The binding site on the quinol monooxygenase YgiN from Actinomycetes poses a problem of mixed chemistry: nonpolar side chains on helices and strands lie among acidic and basic ones. A nanobody must cover the greasy surface without leaving charges buried and unpaired. All structures and outcomes here are computed predictions, with no binding measurements behind them.

Target sequence: MYSLYGFVTPAPGMRSELREVLLSLVAPSRAEPGNVEYHLHEEDDGRFFLYEVWRGDADFAAHMETPHMTGFARRAGDLIAGAPEAYHGRMISPPVSVRAPV

Starting nanobody: QVQLVESGGGLVQPGGSLRLSCAASGSTSNLYRMGWYRQAPGKQRELVAHIYLLGPPLYADSVKGRFTISRDNAKNTVYLQMNSLKPEDTAVYYCNERPPEYDYSSGQTVLGDDSWGQGTQVTVSS

Backbone model:
């Protein structure tokens, strides 16, 4: 599994608009066949981050080419201050067995 | 329109290393997907690696563990570090870029047309 934390800071005056745009990505991203987790967070000072889990890096690459992500990319220059930050890795701990074989 | 210029090619012995650079100029406001392709004589151009603005690199299986793609957004430059080179890696290496573009016929944003550099020759020979 491929895990990602992605951080974005709103441009001045854009916090509410960025929140709405990022929320609009959640349902389409969760509908992608490779998506395992997709959770948007808002920090107290207005920075946002997504926690994402994908089946593999090829599935994340496919995600980056979807219309919802490329559409967001075209708007990002007006919504976001600075460069986004991302941290990614391979999940090496076993997944939580929320629906474990019982 | 973006212009892409590759550099860093050359002749190297098997097991050697090279670092390719691709400097982008012109319309560089959204370098969303950058990549390297290669073309050996008599063969079709093949993917080596992609890197997105916000995401991991993707590699062809033949280069995984040996090649590393990276980018420097301040310089609008993408790099390919090639280690443990083999004669099979001999090719012209091309830098590639695909921006997001609005497609009026579909009403969606898609990856636009490829932009290509002129290529840089890599030769791995004893």
């Amino acid at each position: 599994m491929y895990s990602l934390y992605g951080f974005v800071t709103p441009a001045p005056g854009m916090r509410s608009e960025l929140r709405e745009v990022l929320l609009s990505l959640v349902a389409p991203s969760r509908a992608e066949p490779g998506n395992v987790e997709y959770h948007l967070h808002e920090e107290d000072d207005g920075r946002f981050f997504l926690y994402e889990v994908w089946r593999g890096d090829a599935d994340f690459a496919a995600h980056m080419e979807t219309p919802h992500m490329t559409g967001f990319a075209r708007r990002a220059g007006d919504l976001i201050a600075g460069a986004p930050e991302a941290y990614h890795g391979r999940m090496i701990s076993p997944p939580v067995s929320v629906r474990a074989p019982v | 329109q973006v212009q892409l210029v590759e550099s860093g090619g050359g002749l190297v012995q098997p097991g050697g290393s090279l670092r390719l650079s691709c400097a982008a100029s012109g319309s560089t406001s959204n370098l969303y997907r950058m990549g390297w392709y290669r073309q050996a004589p008599g063969k079709q151009r093949e993917l080596v690696a992609h890197i997105y603005l916000l995401g991991p690199p993707l590699y062809a299986d033949s280069v995984k563990g040996r090649f590393t793609i990276s980018r420097d957004n301040a310089k609008n430059t993408v790099y390919l570090q090639m280690n443990s080179l083999k004669p099979e890696d001999t090719a012209v290496y091309y830098c590639n870029e695909r921006p997001p573009e609005y497609d009026y016929s579909s009403g969606q944003t898609v990856l636009g047309d490829d932009s290509w550099g002129q290529g840089t020759q890599v030769t791995v020979s004893s």

Numbering is sequential along each chain, not by an antibody scheme. Mutations are always in the binder, and each variant is compared with its parent, the best design so far.

## Variant 1

Changing tyrosine 32 to leucine, tyrosine 52 to serine, glycine 55 to threonine and tyrosine 102 to arginine appears to compromise predicted binding severely. No reliable pose emerges. In the parent, Tyr32 (CDR1) hydrogen-bonds to the backbone of target Met64, and Tyr52 (CDR2) to target Glu65. Losing both rings plausibly matters more than altering the two peripheral positions.

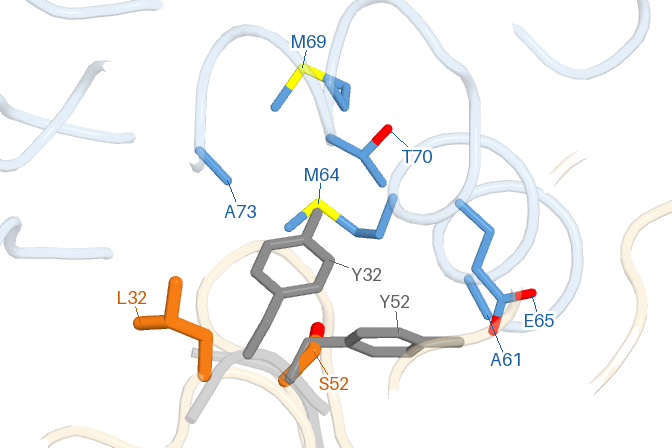
Tyrosine 32 to leucine and tyrosine 52 to serine, overlaid on the parent's pose near target Met64 and Glu65, with old side chains gray, new ones orange and target residues blue. Dashes in these pictures mark polar contacts in a single prediction; a bond that most other predictions lack is treated as absent in the text.

## Variant 2

Here glycine 55 to serine, leucine 58 to serine, proline 100 to lysine and leucine 111 to valine lower predicted binding sharply. The complex cannot be modelled confidently. Pro100 (CDR3) rests on target Thr70, Ala73 and Arg74, where a lysine may be repelled. Valine may also shorten the reach of position 111 toward target Glu65.

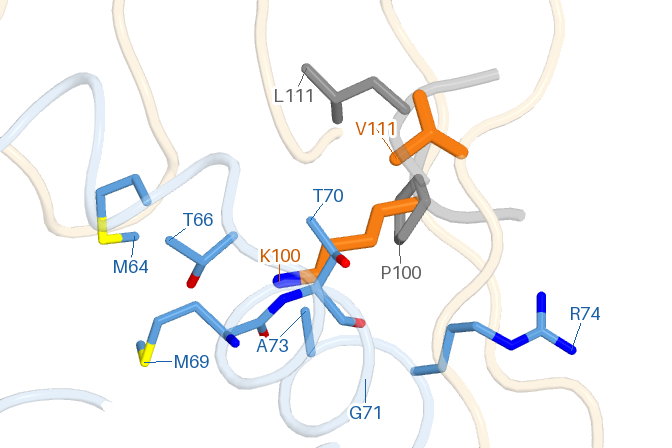
Proline 100 to lysine and leucine 111 to valine, overlaid on the parent's pose near target Thr70 and Arg74.

## Variant 3

For the variant with glycine 55 to aspartate, leucine 58 to glycine, proline 100 to glutamate and glutamate 101 to tryptophan, predicted affinity falls steeply. Glu100 could in principle pair with target Arg74, but no dependable pose forms. Replacing flexible Gly55 and stripping the Leu58 side chain could also unsettle CDR2.

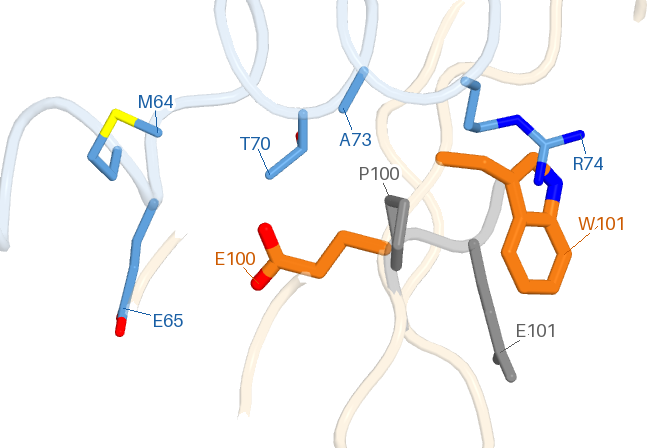
Proline 100 to glutamate and glutamate 101 to tryptophan, overlaid on the parent's pose near target Ala73 and Arg74.

## Variant 4

If tyrosine 32 goes to asparagine, tyrosine 52 to tryptophan, leucine 54 to phenylalanine and leucine 58 to aspartate, binding is predicted to be far poorer. Placement becomes uncertain. Both hydrogen-bonding tyrosines are again gone, and Asp58 would bring a negative charge near target Asp57.

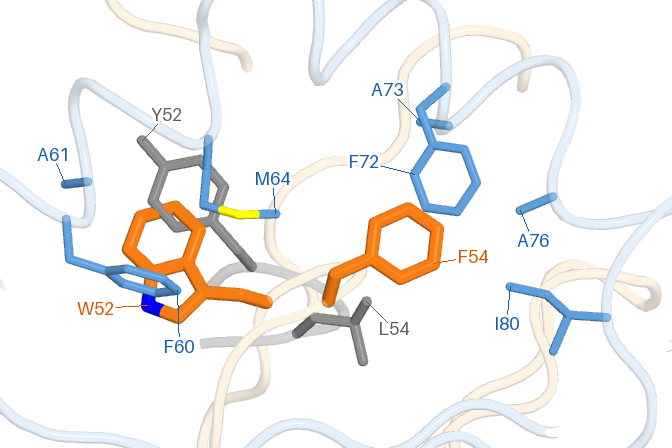
Leucine 54 to phenylalanine and tyrosine 52 to tryptophan, with target Phe60, Met64 and Phe72.

## Variant 5

Introducing asparagine 30 to lysine and proline 56 to phenylalanine is expected to raise binding. Pro56 touches target Tyr2 and Phe60, whereas Phe56 spreads over Leu4, Tyr5, Phe60, Ala86 and His88. Binder Pro57 gains a backbone hydrogen bond to target Tyr2. Better CDR2 packing probably outweighs placing Lys30 near the like-charged target Arg74. This variant becomes the parent.

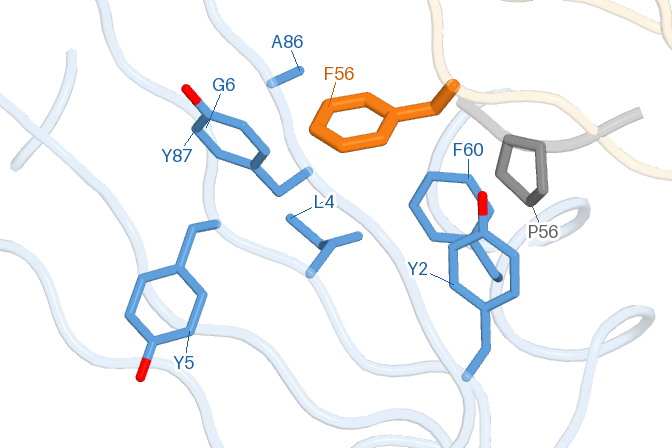
Proline 56 to phenylalanine, with target Leu4, Phe60 and Ala86.

## Variant 6

In the variant with lysine 30 to asparagine, phenylalanine 56 to proline and proline 100 to leucine, the modelled bond with the target is stronger than in the parent. The reversions remove the repulsion from target Arg74, while Pro56 keeps a broad footprint on target Tyr2, Leu4, Phe60, Ala86 and His88.

Leu100 is now the only difference from the start, so it earns the credit for the net gain. It touches the same target residues as proline, suggesting a better fit or loop shape. This is the new parent.

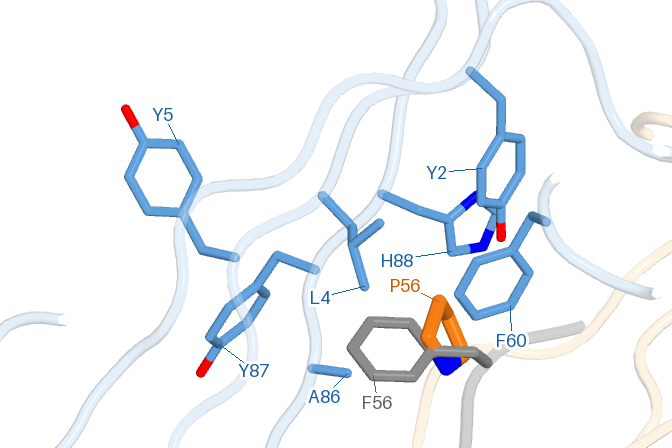
Phenylalanine 56 to proline, with target Tyr2, Leu4, Phe60 and His88.

## Variant 7

Changing tyrosine 52 to aspartate, leucine 100 to glutamate, threonine 109 to tryptophan and leucine 111 to aspartate appears to compromise modelled binding heavily. No convincing pose remains. Tyr52 and Leu111 both lie against target Glu65, so aspartates there likely exchange packing for repulsion.

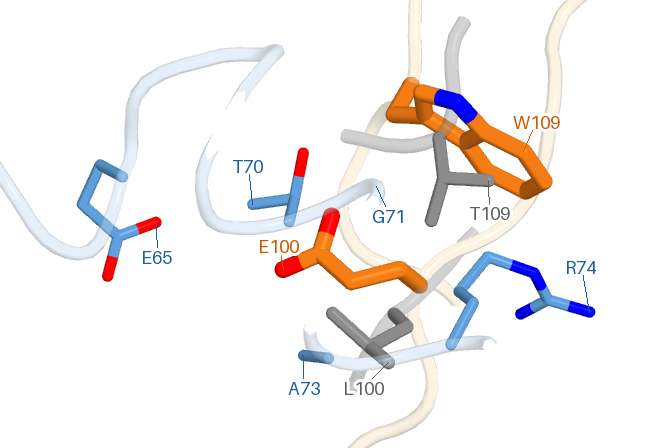
Leucine 100 to glutamate and threonine 109 to tryptophan, with target Thr70 and Arg74.

## Variant 8

Here tyrosine 52 to glutamine, leucine 54 to phenylalanine and valine 110 to threonine lower predicted binding greatly. Phe54 reaches more target surface than leucine, adding Met64, Ala76 and Ile80. However, Gln52 loses the hydrogen bond and packing with target Glu65, and Pro56 leaves target Leu4 and Ala86. These losses may outweigh the gain, while position 110 still only grazes target Thr70.

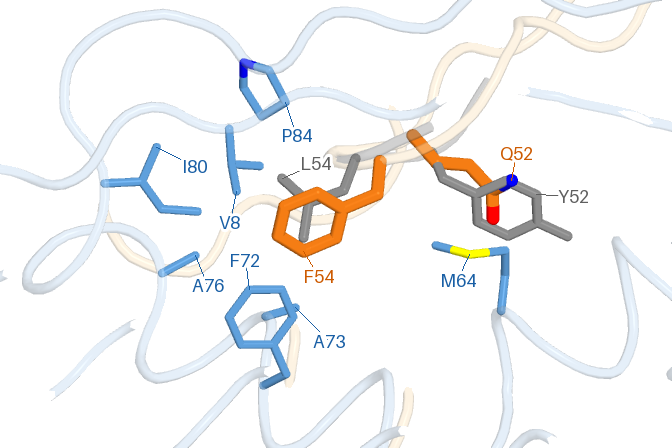
Leucine 54 to phenylalanine and tyrosine 52 to glutamine, with target Met64, Phe72 and Ile80.

## Variant 9

For the variant with leucine 58 to isoleucine and serine 105 to aspartate, predicted affinity stays about level. Ile58 gives up target Tyr2 and Asp57 but keeps Phe60 and Ala61, which may be the contacts that matter. Position 105 makes no lasting contact either way. The parent is retained.

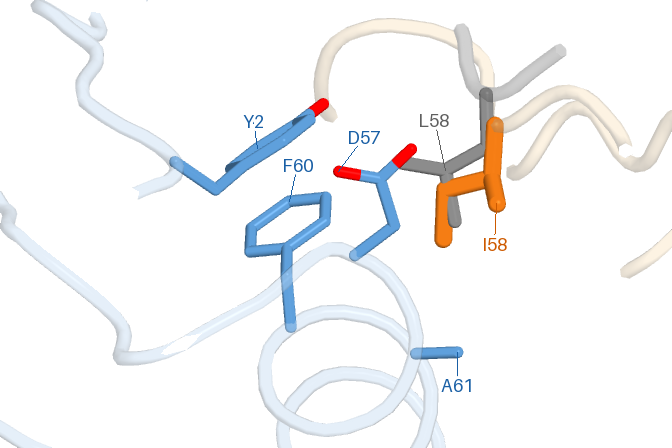
Leucine 58 to isoleucine, with target Tyr2, Asp57, Phe60 and Ala61.

## Variant 10

If tyrosine 32 goes to methionine, leucine 53 to tyrosine, leucine 100 to aspartate and leucine 111 to aspartate, computed binding is likely to be much poorer. The binder finds no reliable position. Methionine lacks the hydroxyl of Tyr32, and the aspartates replace nonpolar contacts, one beside target Glu65.

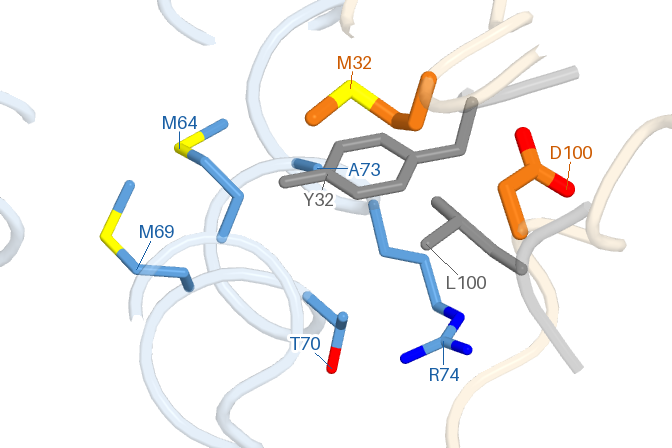
Tyrosine 32 to methionine and leucine 100 to aspartate, with target Met64, Thr70 and Arg74.

## Variant 11

Introducing tyrosine 32 to methionine, leucine 54 to phenylalanine and proline 56 to serine is expected to lower binding substantially. The pose is again unresolved. Besides losing the Tyr32 ring, the variant swaps rigid Pro56 for a polar residue that probably suits target Leu4 and Phe60 poorly.

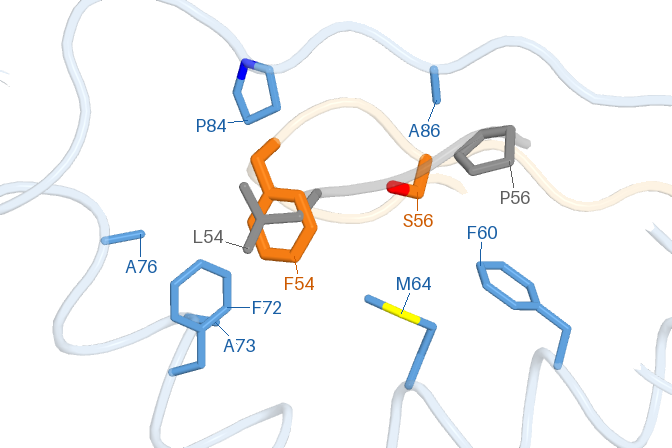
Leucine 54 to phenylalanine and proline 56 to serine, with target Phe60, Phe72 and Ala86.

## Variant 12

In the variant with tyrosine 52 to aspartate, leucine 53 to alanine, proline 56 to arginine and tyrosine 59 to leucine, the predicted bond with the target is far weaker. No trustworthy complex forms. Asp52 would face target Glu65, and Arg56 would put charge on a largely nonpolar patch. The parent's Leu53 and Tyr59 only brush the target.

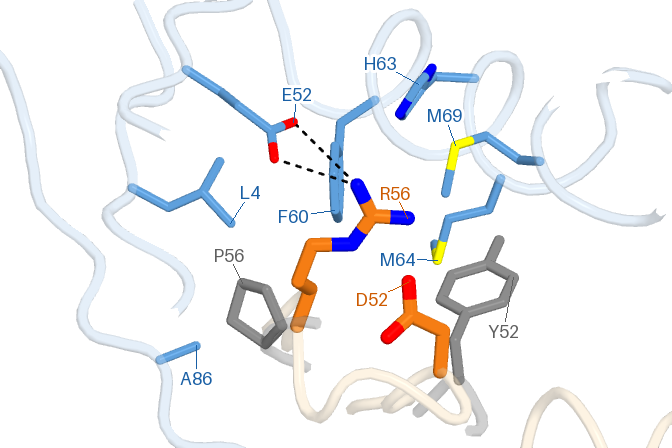
Proline 56 to arginine and tyrosine 52 to aspartate, with target Leu4, Phe60 and Met64.

## Variant 13

Changing methionine 34 to valine and leucine 100 to proline appears to compromise predicted binding badly. The pose is lost, although the starting design holds one with Pro100. That points to Val34. Met34 makes no stable target contact, so its role may be to support the binder's own loops.

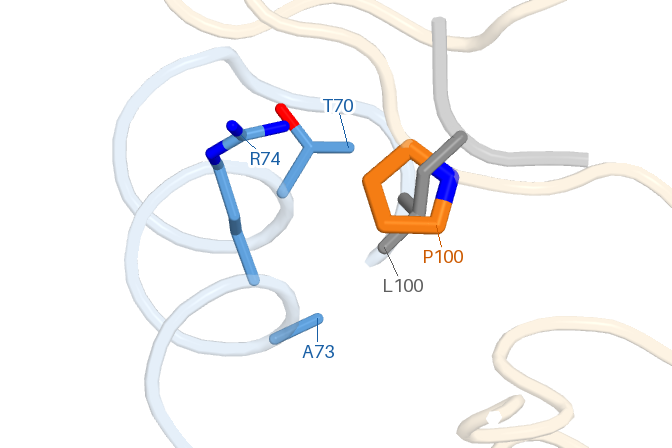
Leucine 100 to proline, with target Thr70, Ala73 and Arg74.

## Variant 14

Here leucine 100 to phenylalanine and threonine 109 to proline lower modelled binding considerably. Phe100 keeps leucine's partners, and Pro109 keeps the backbone hydrogen bond to target Thr70 but stops packing against it. Pro56 loses target Tyr2, and Gln108 loses target Pro67. These modest shifts do not fully explain the drop.

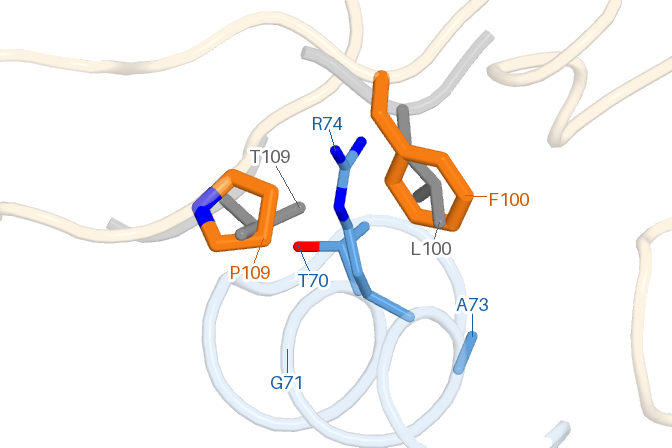
Threonine 109 to proline and leucine 100 to phenylalanine, with target Thr70, Gly71 and Arg74.

## Variant 15

For the variant with leucine 54 to phenylalanine, glutamine 108 to aspartate, threonine 109 to tryptophan and aspartate 114 to glycine, predicted affinity rises. Phe54 keeps target Phe72, Ala73 and Pro84 and adds Met64 and Met69, whose flexible side chains suit an aromatic ring. Trp109 retains the backbone hydrogen bond to target Thr70 and lies against Arg74. Asp108 still meets target Pro67, and position 114 stays out of contact.

No mutation is isolated, but the earlier Phe54 and Trp109 variants all lacked Tyr32 or Tyr52, which may have masked a benefit. All four mutations carry forward.

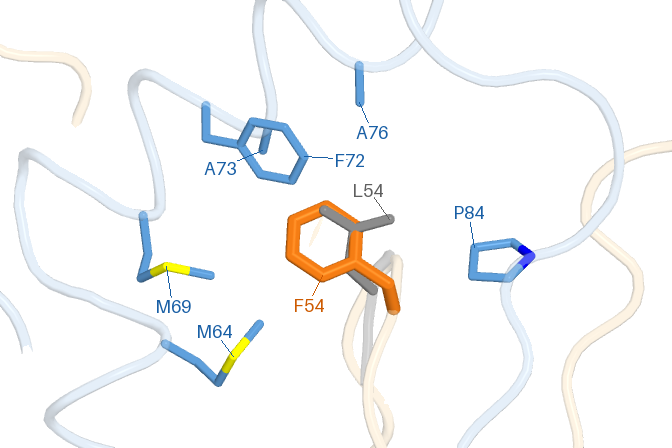
Leucine 54 to phenylalanine, with target Met64, Met69, Phe72 and Pro84.

## Variant 16

If leucine 100 and leucine 111 both go to phenylalanine, binding is predicted to be far poorer. No credible pose survives. The leucines fit against target Thr70 and Arg74, and against Glu65, respectively, and rigid rings may be too bulky there.

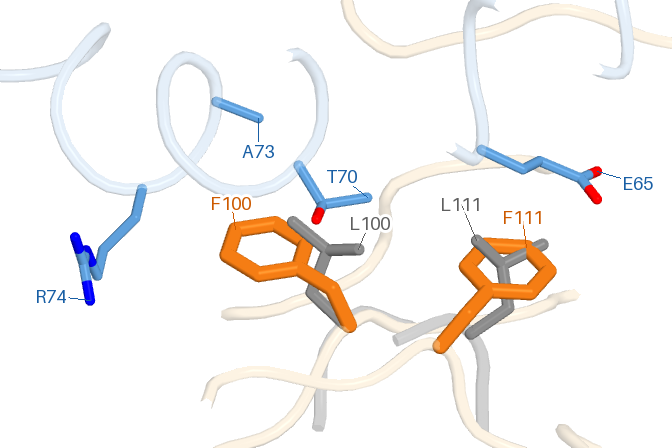
Leucine 100 and leucine 111 to phenylalanine, with target Glu65, Thr70 and Arg74.

## What the target favors

The best design is variant 15, which has a confidently modelled interface and far better predicted binding than the start. It carries Phe54, Leu100, Asp108, Trp109 and Gly114.

Final nanobody: QVQLVESGGGLVQPGGSLRLSCAASGSTSNLYRMGWYRQAPGKQRELVAHIYLFGPPLYADSVKGRFTISRDNAKNTVYLQMNSLKPEDTAVYYCNERPLEYDYSSGDWVLGDGSWGQGTQVTVSS

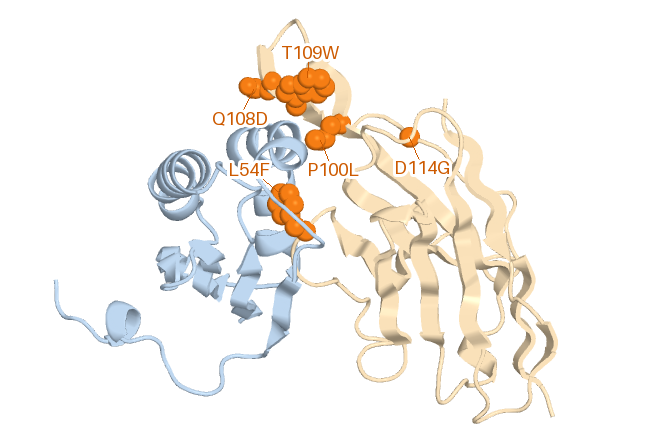
The final complex, with the target pale blue, the binder pale orange and side chains that differ from the start as orange spheres.

The predictions favor tyrosines at binder positions 32 and 52, combining packing with hydrogen bonds to the target's Met64 backbone and Glu65. Binder Arg33 adds a salt bridge to Glu65, and framework Lys64 forms one with target Asp57. CDR2 supplies nonpolar cover: phenylalanine at 54 for the target's Met64, Met69 and Phe72, proline at 56 for its Leu4 and Phe60, and leucine or isoleucine at 58. In CDR3, the predictions favor leucines at 100 and 111 and accommodate tryptophan at 109, with its backbone bonded to target Thr70.

They disfavor replacing either key tyrosine or Met34, placing acids near target Glu65, polar residues at 56, and charge or aromatic bulk at 100. Most of these warnings come from combined mutations, so the blame on any single one remains an inference.